# Design review: a helical minibinder against FliW

A lone arginine stood out among the largely hydrophobic residues of this site on flagellar assembly factor FliW, from Paenibacillaceae. The site also offered phenylalanines, aliphatic side chains on strands and loops, and a few glutamates. All structures and binding effects described here were computed, and none was measured.

Target sequence: MEISTVRFGKIEIQNTEIITFPQGIPGFEQLHQFVIIKPNLELPFSFLQSVEDGDVAFIVVSPFAFYPEYEFEISEDVKQELTIEEEADVLVWNIVSIRESLEDATINLLAPIILNNKDLLGKQIILQGTKYTVKQKLIPIEHSIMEGGDL

Starting binder, 64 residues: MSEEEIREVLESGLRVAIKVTGRPAEEIALEVLILLAWFLRRKGKDKSAEEVKEEFRKFIEELR

Predicted starting complex, target first:
Amino acid sequence: MEISTVRFGKIEIQNTEIITFPQGIPGFEQLHQFVIIKPNLELPFSFLQSVEDGDVAFIVVSPFAFYPEYEFEISEDVKQELTIEEEADVLVWNIVSIRESLEDATINLLAPIILNNKDLLGKQIILQGTKYTVKQKLIPIEHSIMEGGDL
Amino acid sequence: MSEEEIREVLESGLRVAIKVTGRPAEEIALEVLILLAWFLRRKGKDKSAEEVKEEFRKFIEELR
Repeated sequence: MEISTVRFGKIEIQNTEIITFPQGIPGFEQLHQFVIIKPNLELPFSFLQSVEDGDVAFIVVSPFAFYPEYEFEISEDVKQELTIEEEADVLVWNIVSIRESLEDATINLLAPIILNNKDLLGKQIILQGTKYTVKQKLIPIEHSIMEGGDL
Repeated sequence: MSEEEIREVLESGLRVAIKVTGRPAEEIALEVLILLAWFLRRKGKDKSAEEVKEEFRKFIEELR
């Protein structure tokens, strides 16, 4: 099928690529169908593009590429909602955004997007009882020497 | 790297990305910033700001 998007113009997508968000995404609860657009396999980011509204897309990353110790539990209710049977079927994405300046990009570690990659069901969850925030820095500003933090 | 050094690397990489993609800065700034964050973690270890700046520029050129 063909969809019109603001960022990519008209693009061809297959119905087998559509990810269903049964509850939508917070702030966009009316949008239930999304596709992942990966502009280049070498790039560390992708776009979560709405099929239903070409003006709506989120820039997403795998959080583990930036915060290797990022961890959380997925509740049984969420596992049942997303029909998750095995950990190997789960992908995690987090939304990134720019705050006030170019070097001040943030990743929302409080609210990961959980995808069952087998059944193509997704949900943005809000973590409870965690140290993570919606605006974790993506670039460590005082990262001039990594020697002390190498291991 | 200091905030100023990071800004200089980012601005240099952004100029290259604009040239390579033909897209305006406001459309690609976050993409370049994400790319820089990823690049620093993988290839920025033990390098000066000038080395990072030059290598990041080349990395962007090689993606396309």

The binder's second helix supplied most of the interface, running from target Arg7 across the hydrophobic strands to target Phe66. The first helix met the target loops carrying Leu102 and Ile139, and the third touched target Leu43. Each variant was made from, and compared with, the best design up to that point, called the baseline. All substitutions were in the binder.

## 1. Leu33Ala

Leu33Ala, in the second helix, ranked higher than the starting design. The leucine had rested against target Leu102, Ala105 and Ile139, whereas alanine reached only Leu102. Meanwhile, binder Leu10 gained contact with target Glu103 and Ile139, and binder Leu35 lost target Leu43. The smaller side chain may have let the first helix settle against the target. Ala33 was carried forward.

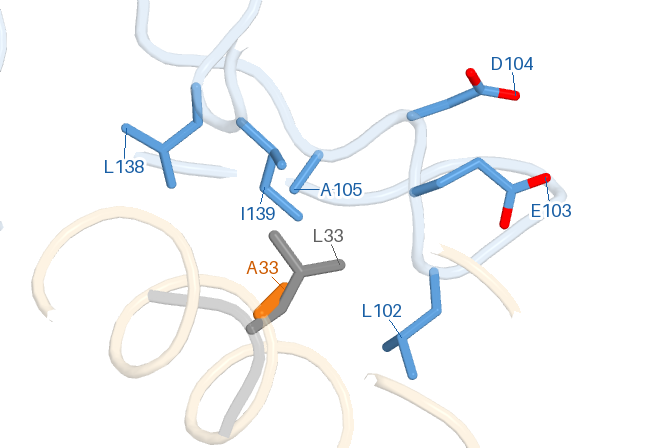
Leu33Ala, with the old side chain in gray, the new one in orange and target residues, including Leu102, Ala105 and Ile139, in blue. These views use one predicted model apiece and draw its polar contacts as dashes; the text counts only contacts that most of the models share.

## 2. Ile6Val, Leu30Thr and Ala37Trp

Together, Ile6Val, Leu30Thr and Ala37Trp were predicted to diminish binding greatly and were discarded. No reliable pose emerged. In the baseline, binder Ile6 lay against target Ile139 and Ile141, Leu30 covered target Ile59, Val96 and Ser97, and Ala37 faced target Phe66, Leu138 and Ile139. A polar threonine on the hydrophobic strands or a bulky tryptophan in alanine's space could have been responsible.

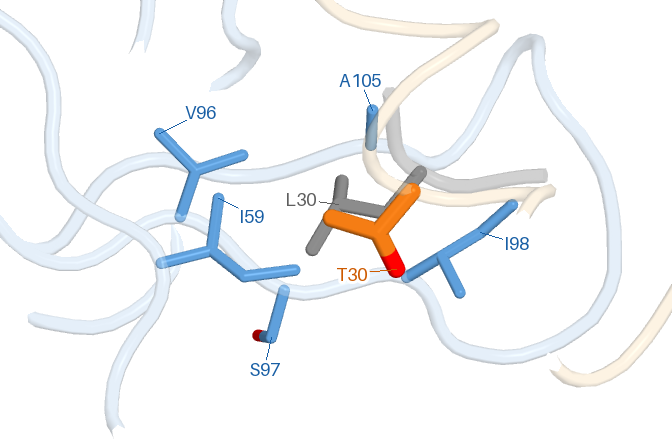
Leu30Thr beside target Ile59, Val96, Ser97 and Ile98.

## 3. Ile34Met

Ile34Met alone ranked far lower, so isoleucine stayed. From the middle of the second helix, it had contacted target Phe45, Val61, Phe66, Val96 and Leu138. The methionine variant could not be placed with confidence. Since both side chains are hydrophobic, shape probably mattered: this pocket seemed to suit a compact, beta-branched residue better than a long, flexible one.

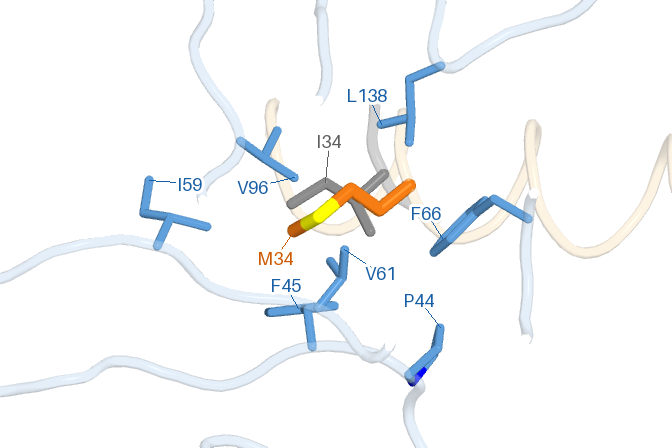
Ile34Met among target Phe45, Val61, Phe66, Val96 and Leu138.

## 4. Glu31Phe, Ala37Ser and Leu63Phe

The combination of Glu31Phe, Ala37Ser and Leu63Phe was far inferior by the score and was not kept. Binder Phe31 lay against target Phe45, Phe47 and Ile59 but gave up the salt bridge to target Arg7. The pose shifted, and binder Glu27 lost its backbone hydrogen bond to that arginine too. Binder Ser37 added a hydrogen bond to the backbone of target Leu138, while Phe63 still met target Leu43. Losing the polar links to the arginine plausibly outweighed the new packing, though no substitution was isolated.

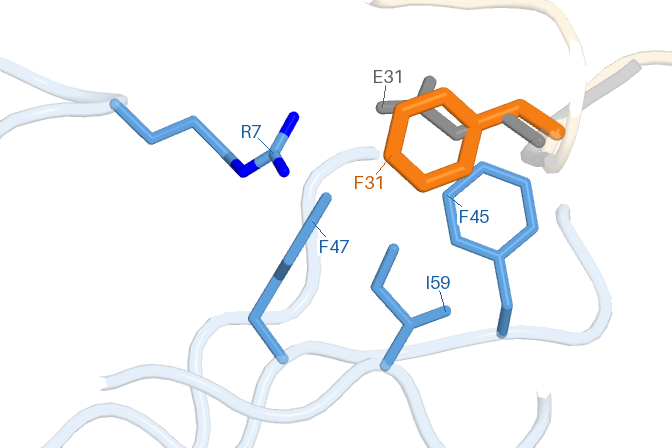
Glu31Phe near target Arg7, Phe45, Phe47 and Ile59.

## 5. Ala33Leu, Leu35Ala and Ala37Ser

Ala33Leu, Leu35Ala and Ala37Ser, all in the second helix, were expected to hurt severely, and the baseline stood. The variant had no dependable pose. Alanine shortened binder Leu35, which had covered target Pro44 and Phe45, and serine brought a hydroxyl to the position facing target Phe66, Leu138 and Ile139. The starting design had docked with Leu33, so that reversion alone seemed an insufficient explanation.

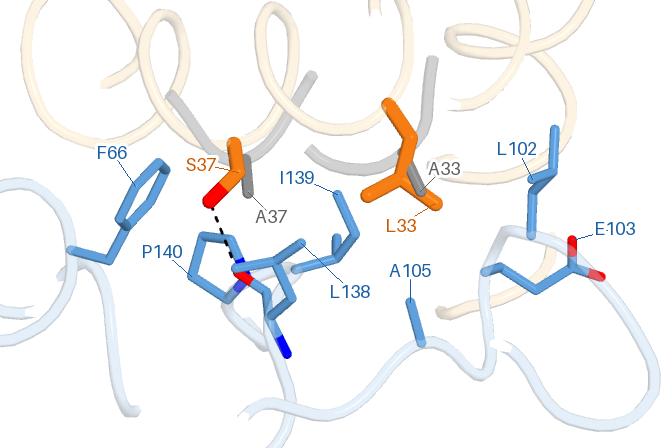
Ala33Leu and Ala37Ser with target Phe66, Leu102, Leu138 and Ile139.

## 6. Thr21Ser, Ala33Leu and Leu35Ser

With Thr21Ser, Ala33Leu and Leu35Ser, the design ranked far lower and was set aside. Its placement on the target was uncertain. Binder Thr21, in the first helix, had made no lasting target contact. As in the previous variant, added bulk beside target Leu102 came with the removal of a leucine from target Pro44 and Phe45, suggesting that this pairing was poorly tolerated.

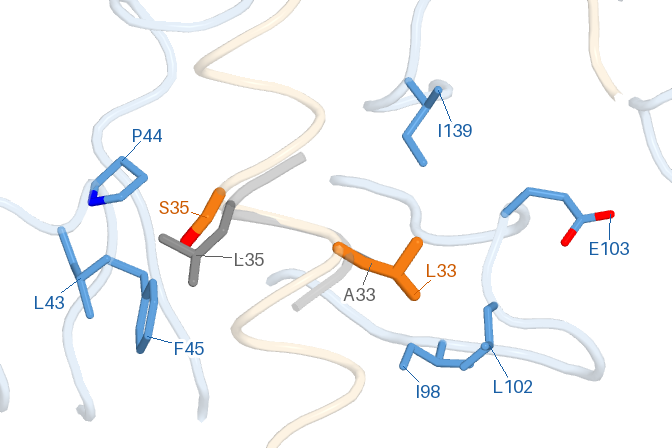
Ala33Leu and Leu35Ser with target Pro44, Phe45 and Leu102.

## 7. Ile6Phe, Ile34Asn and Arg41Leu

Ile6Phe, Ile34Asn and Arg41Leu were predicted to diminish binding sharply, and none was retained. The binder adopted a different pose. Its Phe6 made no stable contact, and Asn34 only grazed target Leu43 and Pro44. Binder Arg41 had hydrogen-bonded to the backbone of target Phe66 and Leu138, which a leucine side chain cannot do; Leu41 met target Phe47 instead. Losing those bonds and making the pocket residue polar may both have displaced the helix.

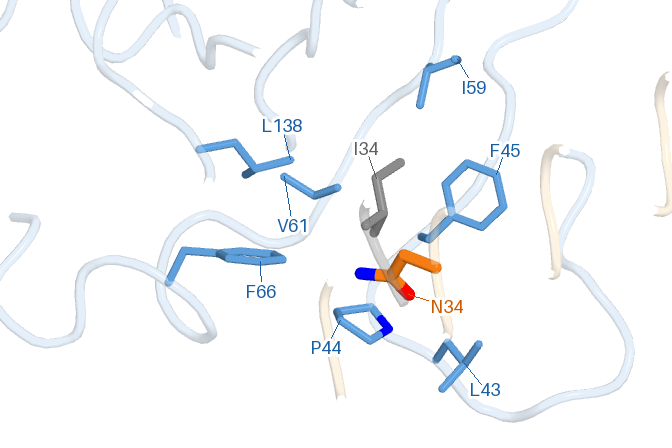
Ile34Asn with target Leu43, Pro44, Phe45 and Phe66.

## 8. Leu30Ile, Glu31Asp and Ala33Leu

The variant carrying Leu30Ile, Glu31Asp and Ala33Leu proved far inferior by the score and was dropped. Without a trustworthy pose, only the old contacts offered clues. Isoleucine moved the branch point of the side chain facing target Ile59 and Val96, and aspartate shortened the reach toward target Arg7. Even these conservative changes may have spoiled the fit when combined with the larger residue at binder position 33.

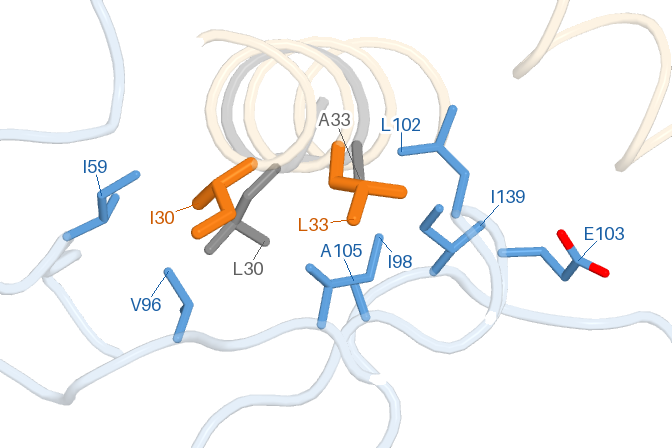
Leu30Ile and Ala33Leu, laid onto the baseline pose, near target Ile59, Val96, Leu102 and Ile139.

## 9. Arg7Phe, Leu30Arg and Leu36Glu

Introducing Arg7Phe, Leu30Arg and Leu36Glu was expected to hurt badly, leaving the baseline unchanged. No convincing pose was found. The binder's own Arg7 had formed a salt bridge with target Glu103, which phenylalanine could not replace. Binder Arg30 put a charge where leucine had covered target Ile59 and Val96, probably a costly place to bury one. Binder Leu36 had only brushed target Ile139.

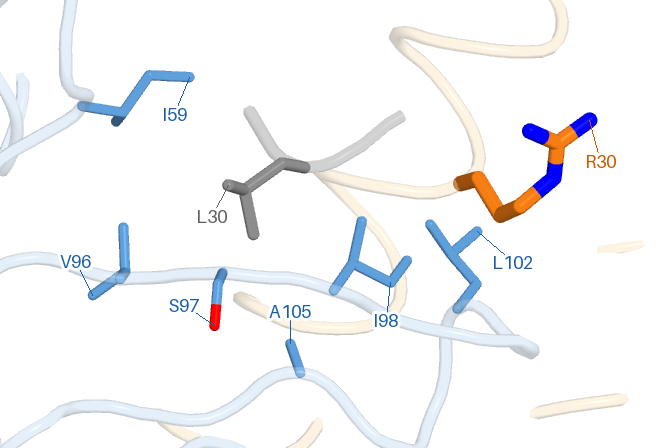
Leu30Arg, laid onto the baseline pose, near target Ile59, Val96 and Ile98.

## 10. Val9Ile, Ile34Val and Lys43Phe

Val9Ile, Ile34Val and Lys43Phe were together predicted to boost binding, and all entered the baseline. Binder Val34 kept target Phe45, Val96 and Leu138 while giving up Val61 and Phe66. Binder Leu35 traded target Phe45 for Leu43, and binder positions 9 and 43 had no persistent target contact before or after. Valine preserved the beta-branched shape that the pocket appeared to prefer, but the contacts did not explain the gain.

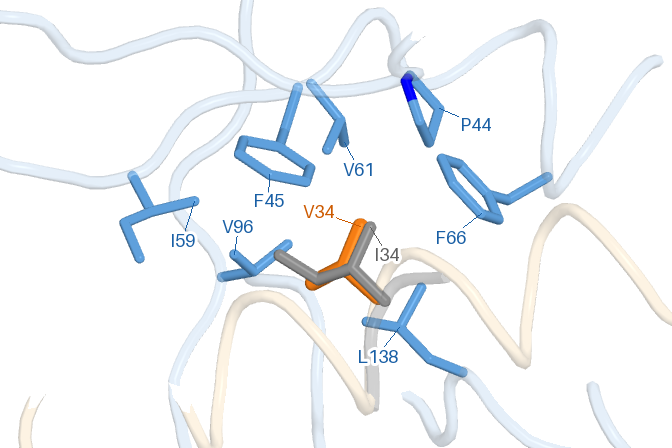
Ile34Val among target Phe45, Val61, Phe66, Val96 and Leu138.

## 11. Lys19Glu, Ile28Val and Leu36Tyr

Lys19Glu, Ile28Val and Leu36Tyr left the ranking about level and were not adopted. Binder positions 19 and 28 stayed clear of steady target contact. Tyr36 reached target Ile139, which the leucine had not consistently touched, but binder Ala37 lost that same partner. Binder Leu14 and Ala33 gained packing against target Leu102. Gains and losses may simply have balanced.

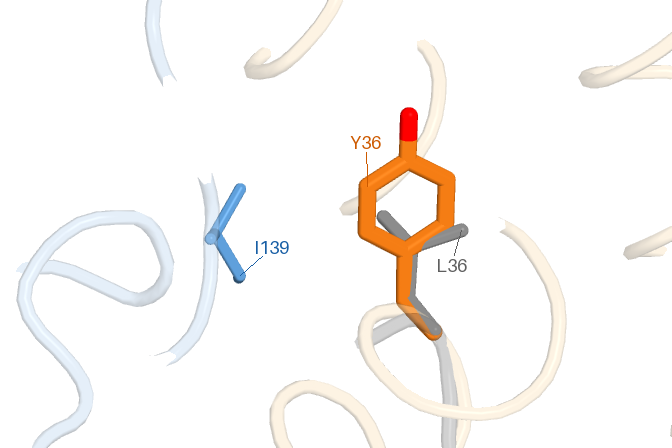
Leu36Tyr next to target Ile139.

## 12. Val34Ile, Ala37Ser and Trp38Ile

The set Val34Ile, Ala37Ser and Trp38Ile ranked far lower and was rejected. Binder Ile34 regained target Val61 and Phe66, Ser37 hydrogen-bonded to the backbone of target Leu138, and Ile38 kept tryptophan's partners, target Pro44 and Phe66. Elsewhere, binder Glu31 lost target Phe47 and binder Leu63 lost target Leu43. These contacts hardly accounted for so large a drop. Burying a hydroxyl or losing the broad indole surface may have contributed.

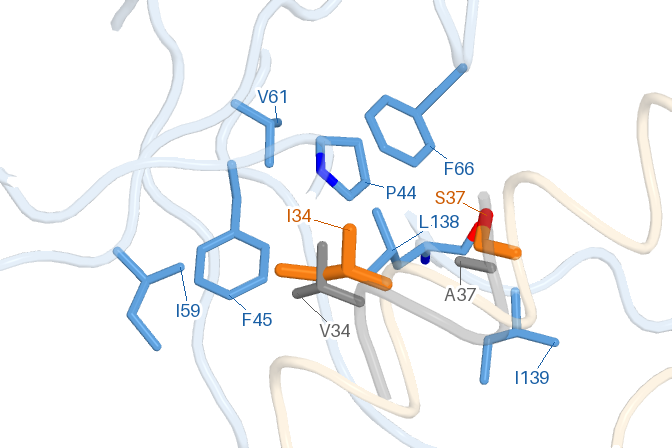
Val34Ile and Ala37Ser with target Phe45, Val61, Phe66 and Leu138.

## 13. Arg23Tyr, Glu31Phe and Ala33Leu

Arg23Tyr, Glu31Phe and Ala33Leu gave a design far inferior by the score, so the baseline held. Its pose was unresolved. Replacing Arg23, in a binder loop, removed a positive charge near target Arg7, but replacing Glu31 also removed that arginine's salt-bridge partner. Both variants containing Phe31 fared poorly, consistent with a preference for glutamate, although each carried other substitutions.

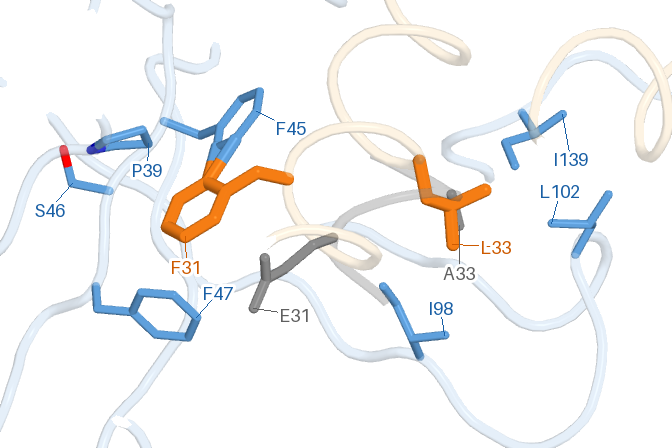
Glu31Phe and Ala33Leu with target Phe45, Phe47, Leu102 and Ile139.

## 14. Arg7Ser, Leu10Val and Leu30Val

Arg7Ser, Leu10Val and Leu30Val were predicted to diminish binding greatly and went no further. Binder Ser7 lost the salt bridge and scarcely reached target Glu103. Val10 kept target Leu102 but lost Glu103 and Ile139, whereas Val30 retained target Ile59, Val96, Ser97 and Ile98. The visible losses pointed toward the first helix, though looser packing by the smaller Val30 could not be excluded.

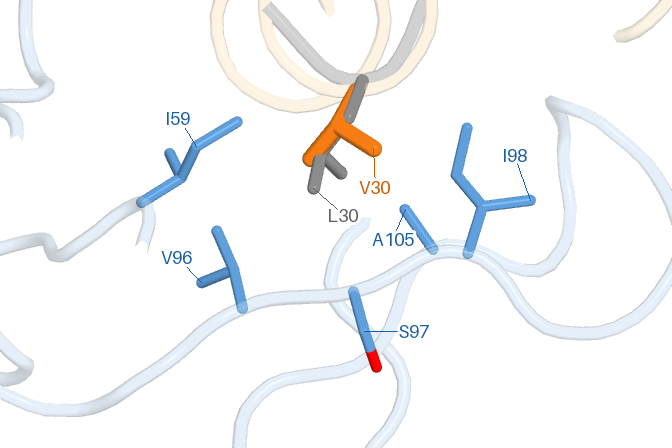
Leu30Val beside target Ile59, Val96, Ser97 and Ile98.

## 15. Ile6Val, Ile18Glu and Leu36Tyr

Combining Ile6Val, Ile18Glu and Leu36Tyr was expected to help, and this variant became the baseline. Binder Val6 touched target Ile141 as well as Ile139, Tyr36 settled against target Ile139, and binder Met1 gained a backbone hydrogen bond to target Glu142. Binder position 18 had no regular target contact in either form. A better fit along this target loop was a plausible cause. Tyr36 had already appeared in a neutral variant, so it could not be credited alone.

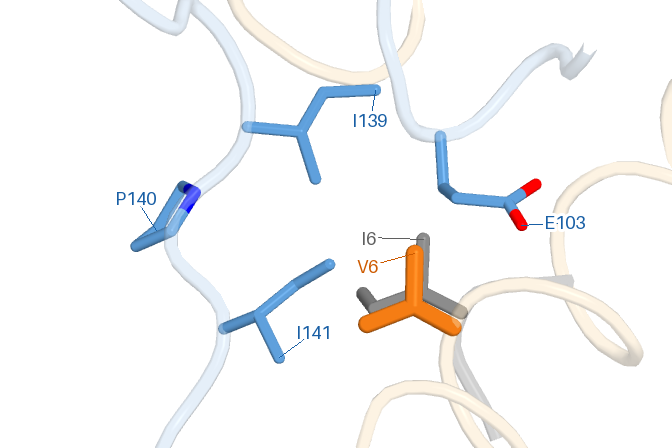
Ile6Val near target Ile139, Pro140 and Ile141.

## 16. Leu10Ala

On its own, Leu10Ala ranked lower, and leucine was retained. In the first helix, it had spanned target Leu102, Glu103 and Ile139, while alanine reached only Leu102. Binder Val6 also lost target Ile139, and the bond from binder Met1 to target Glu142 disappeared. New contacts, such as binder Val32 with target Leu102, apparently did not compensate. Leucine's length seemed to tie the neighboring target loops to this helix.

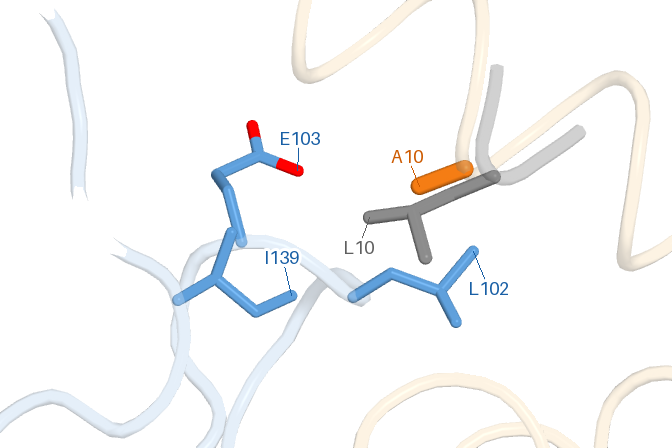
Leu10Ala with target Leu102, Glu103 and Ile139.

## 17. Arg7Lys, Leu10Val and Ala33Leu

Arg7Lys, Leu10Val and Ala33Leu were jointly inferior by the score and were not kept. Despite its positive charge, binder Lys7 did not maintain the salt bridge to target Glu103, and Val10 only skimmed target Leu102. Binder Leu33 spread across target Ile98, Leu102, Glu103, Ala105 and Ile139. As the first variant had suggested, broad contact from this position may have come at the first helix's expense.

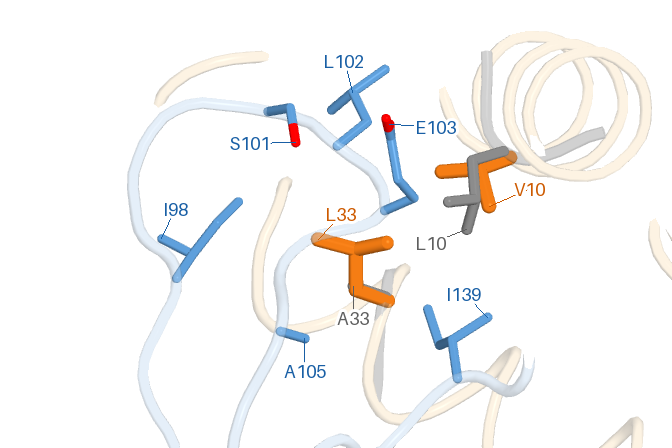
Ala33Leu and Leu10Val with target Ile98, Leu102, Glu103 and Ile139.

## The resulting design

Variant 15 was the best overall, ranking far higher than the start, with a confidently predicted interface. It carried Ile6Val, Val9Ile, Ile18Glu, Leu33Ala, Ile34Val, Leu36Tyr and Lys43Phe.

Final sequence: MSEEEVREILESGLRVAEKVTGRPAEEIALEVAVLYAWFLRRFGKDKSAEEVKEEFRKFIEELR

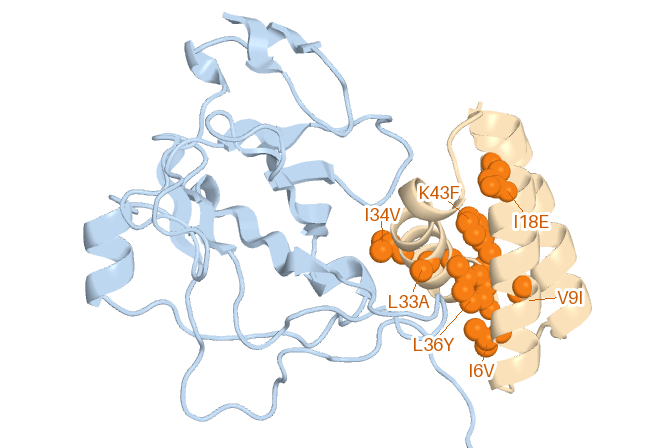
The final complex, with the target in pale blue, the binder in pale orange and the side chains that differ from the start as orange spheres.

## What FliW wanted from a binder

The predictions favored a closely fitted hydrophobic face on the binder's second helix: leucine at 30 over target Ile59 and Val96, and valine or isoleucine at 34 beside target Phe45. Alanine was preferred at 33 and retained at 37, while binder Leu35 and Trp38 covered target Pro44 and its surroundings. Polar contacts flanked this face, with binder Glu31 paired to target Arg7 and binder Arg41 bonded to the backbone of target Phe66 and Leu138.

On the first helix, the predictions favored leucine at 10 to span target Leu102 and Ile139, and arginine at 7 for target Glu103. Binder Val6 and Tyr36 completed the packing around target Ile139.

The clearest things to avoid, each tested alone, were methionine at binder position 34, alanine at 10 and leucine in place of alanine at 33. Combined substitutions also argued, less directly, against polar residues at 30 or 34, small ones at 35, anything larger than alanine at 37, and replacing binder Arg7, Glu31, Trp38 or Arg41.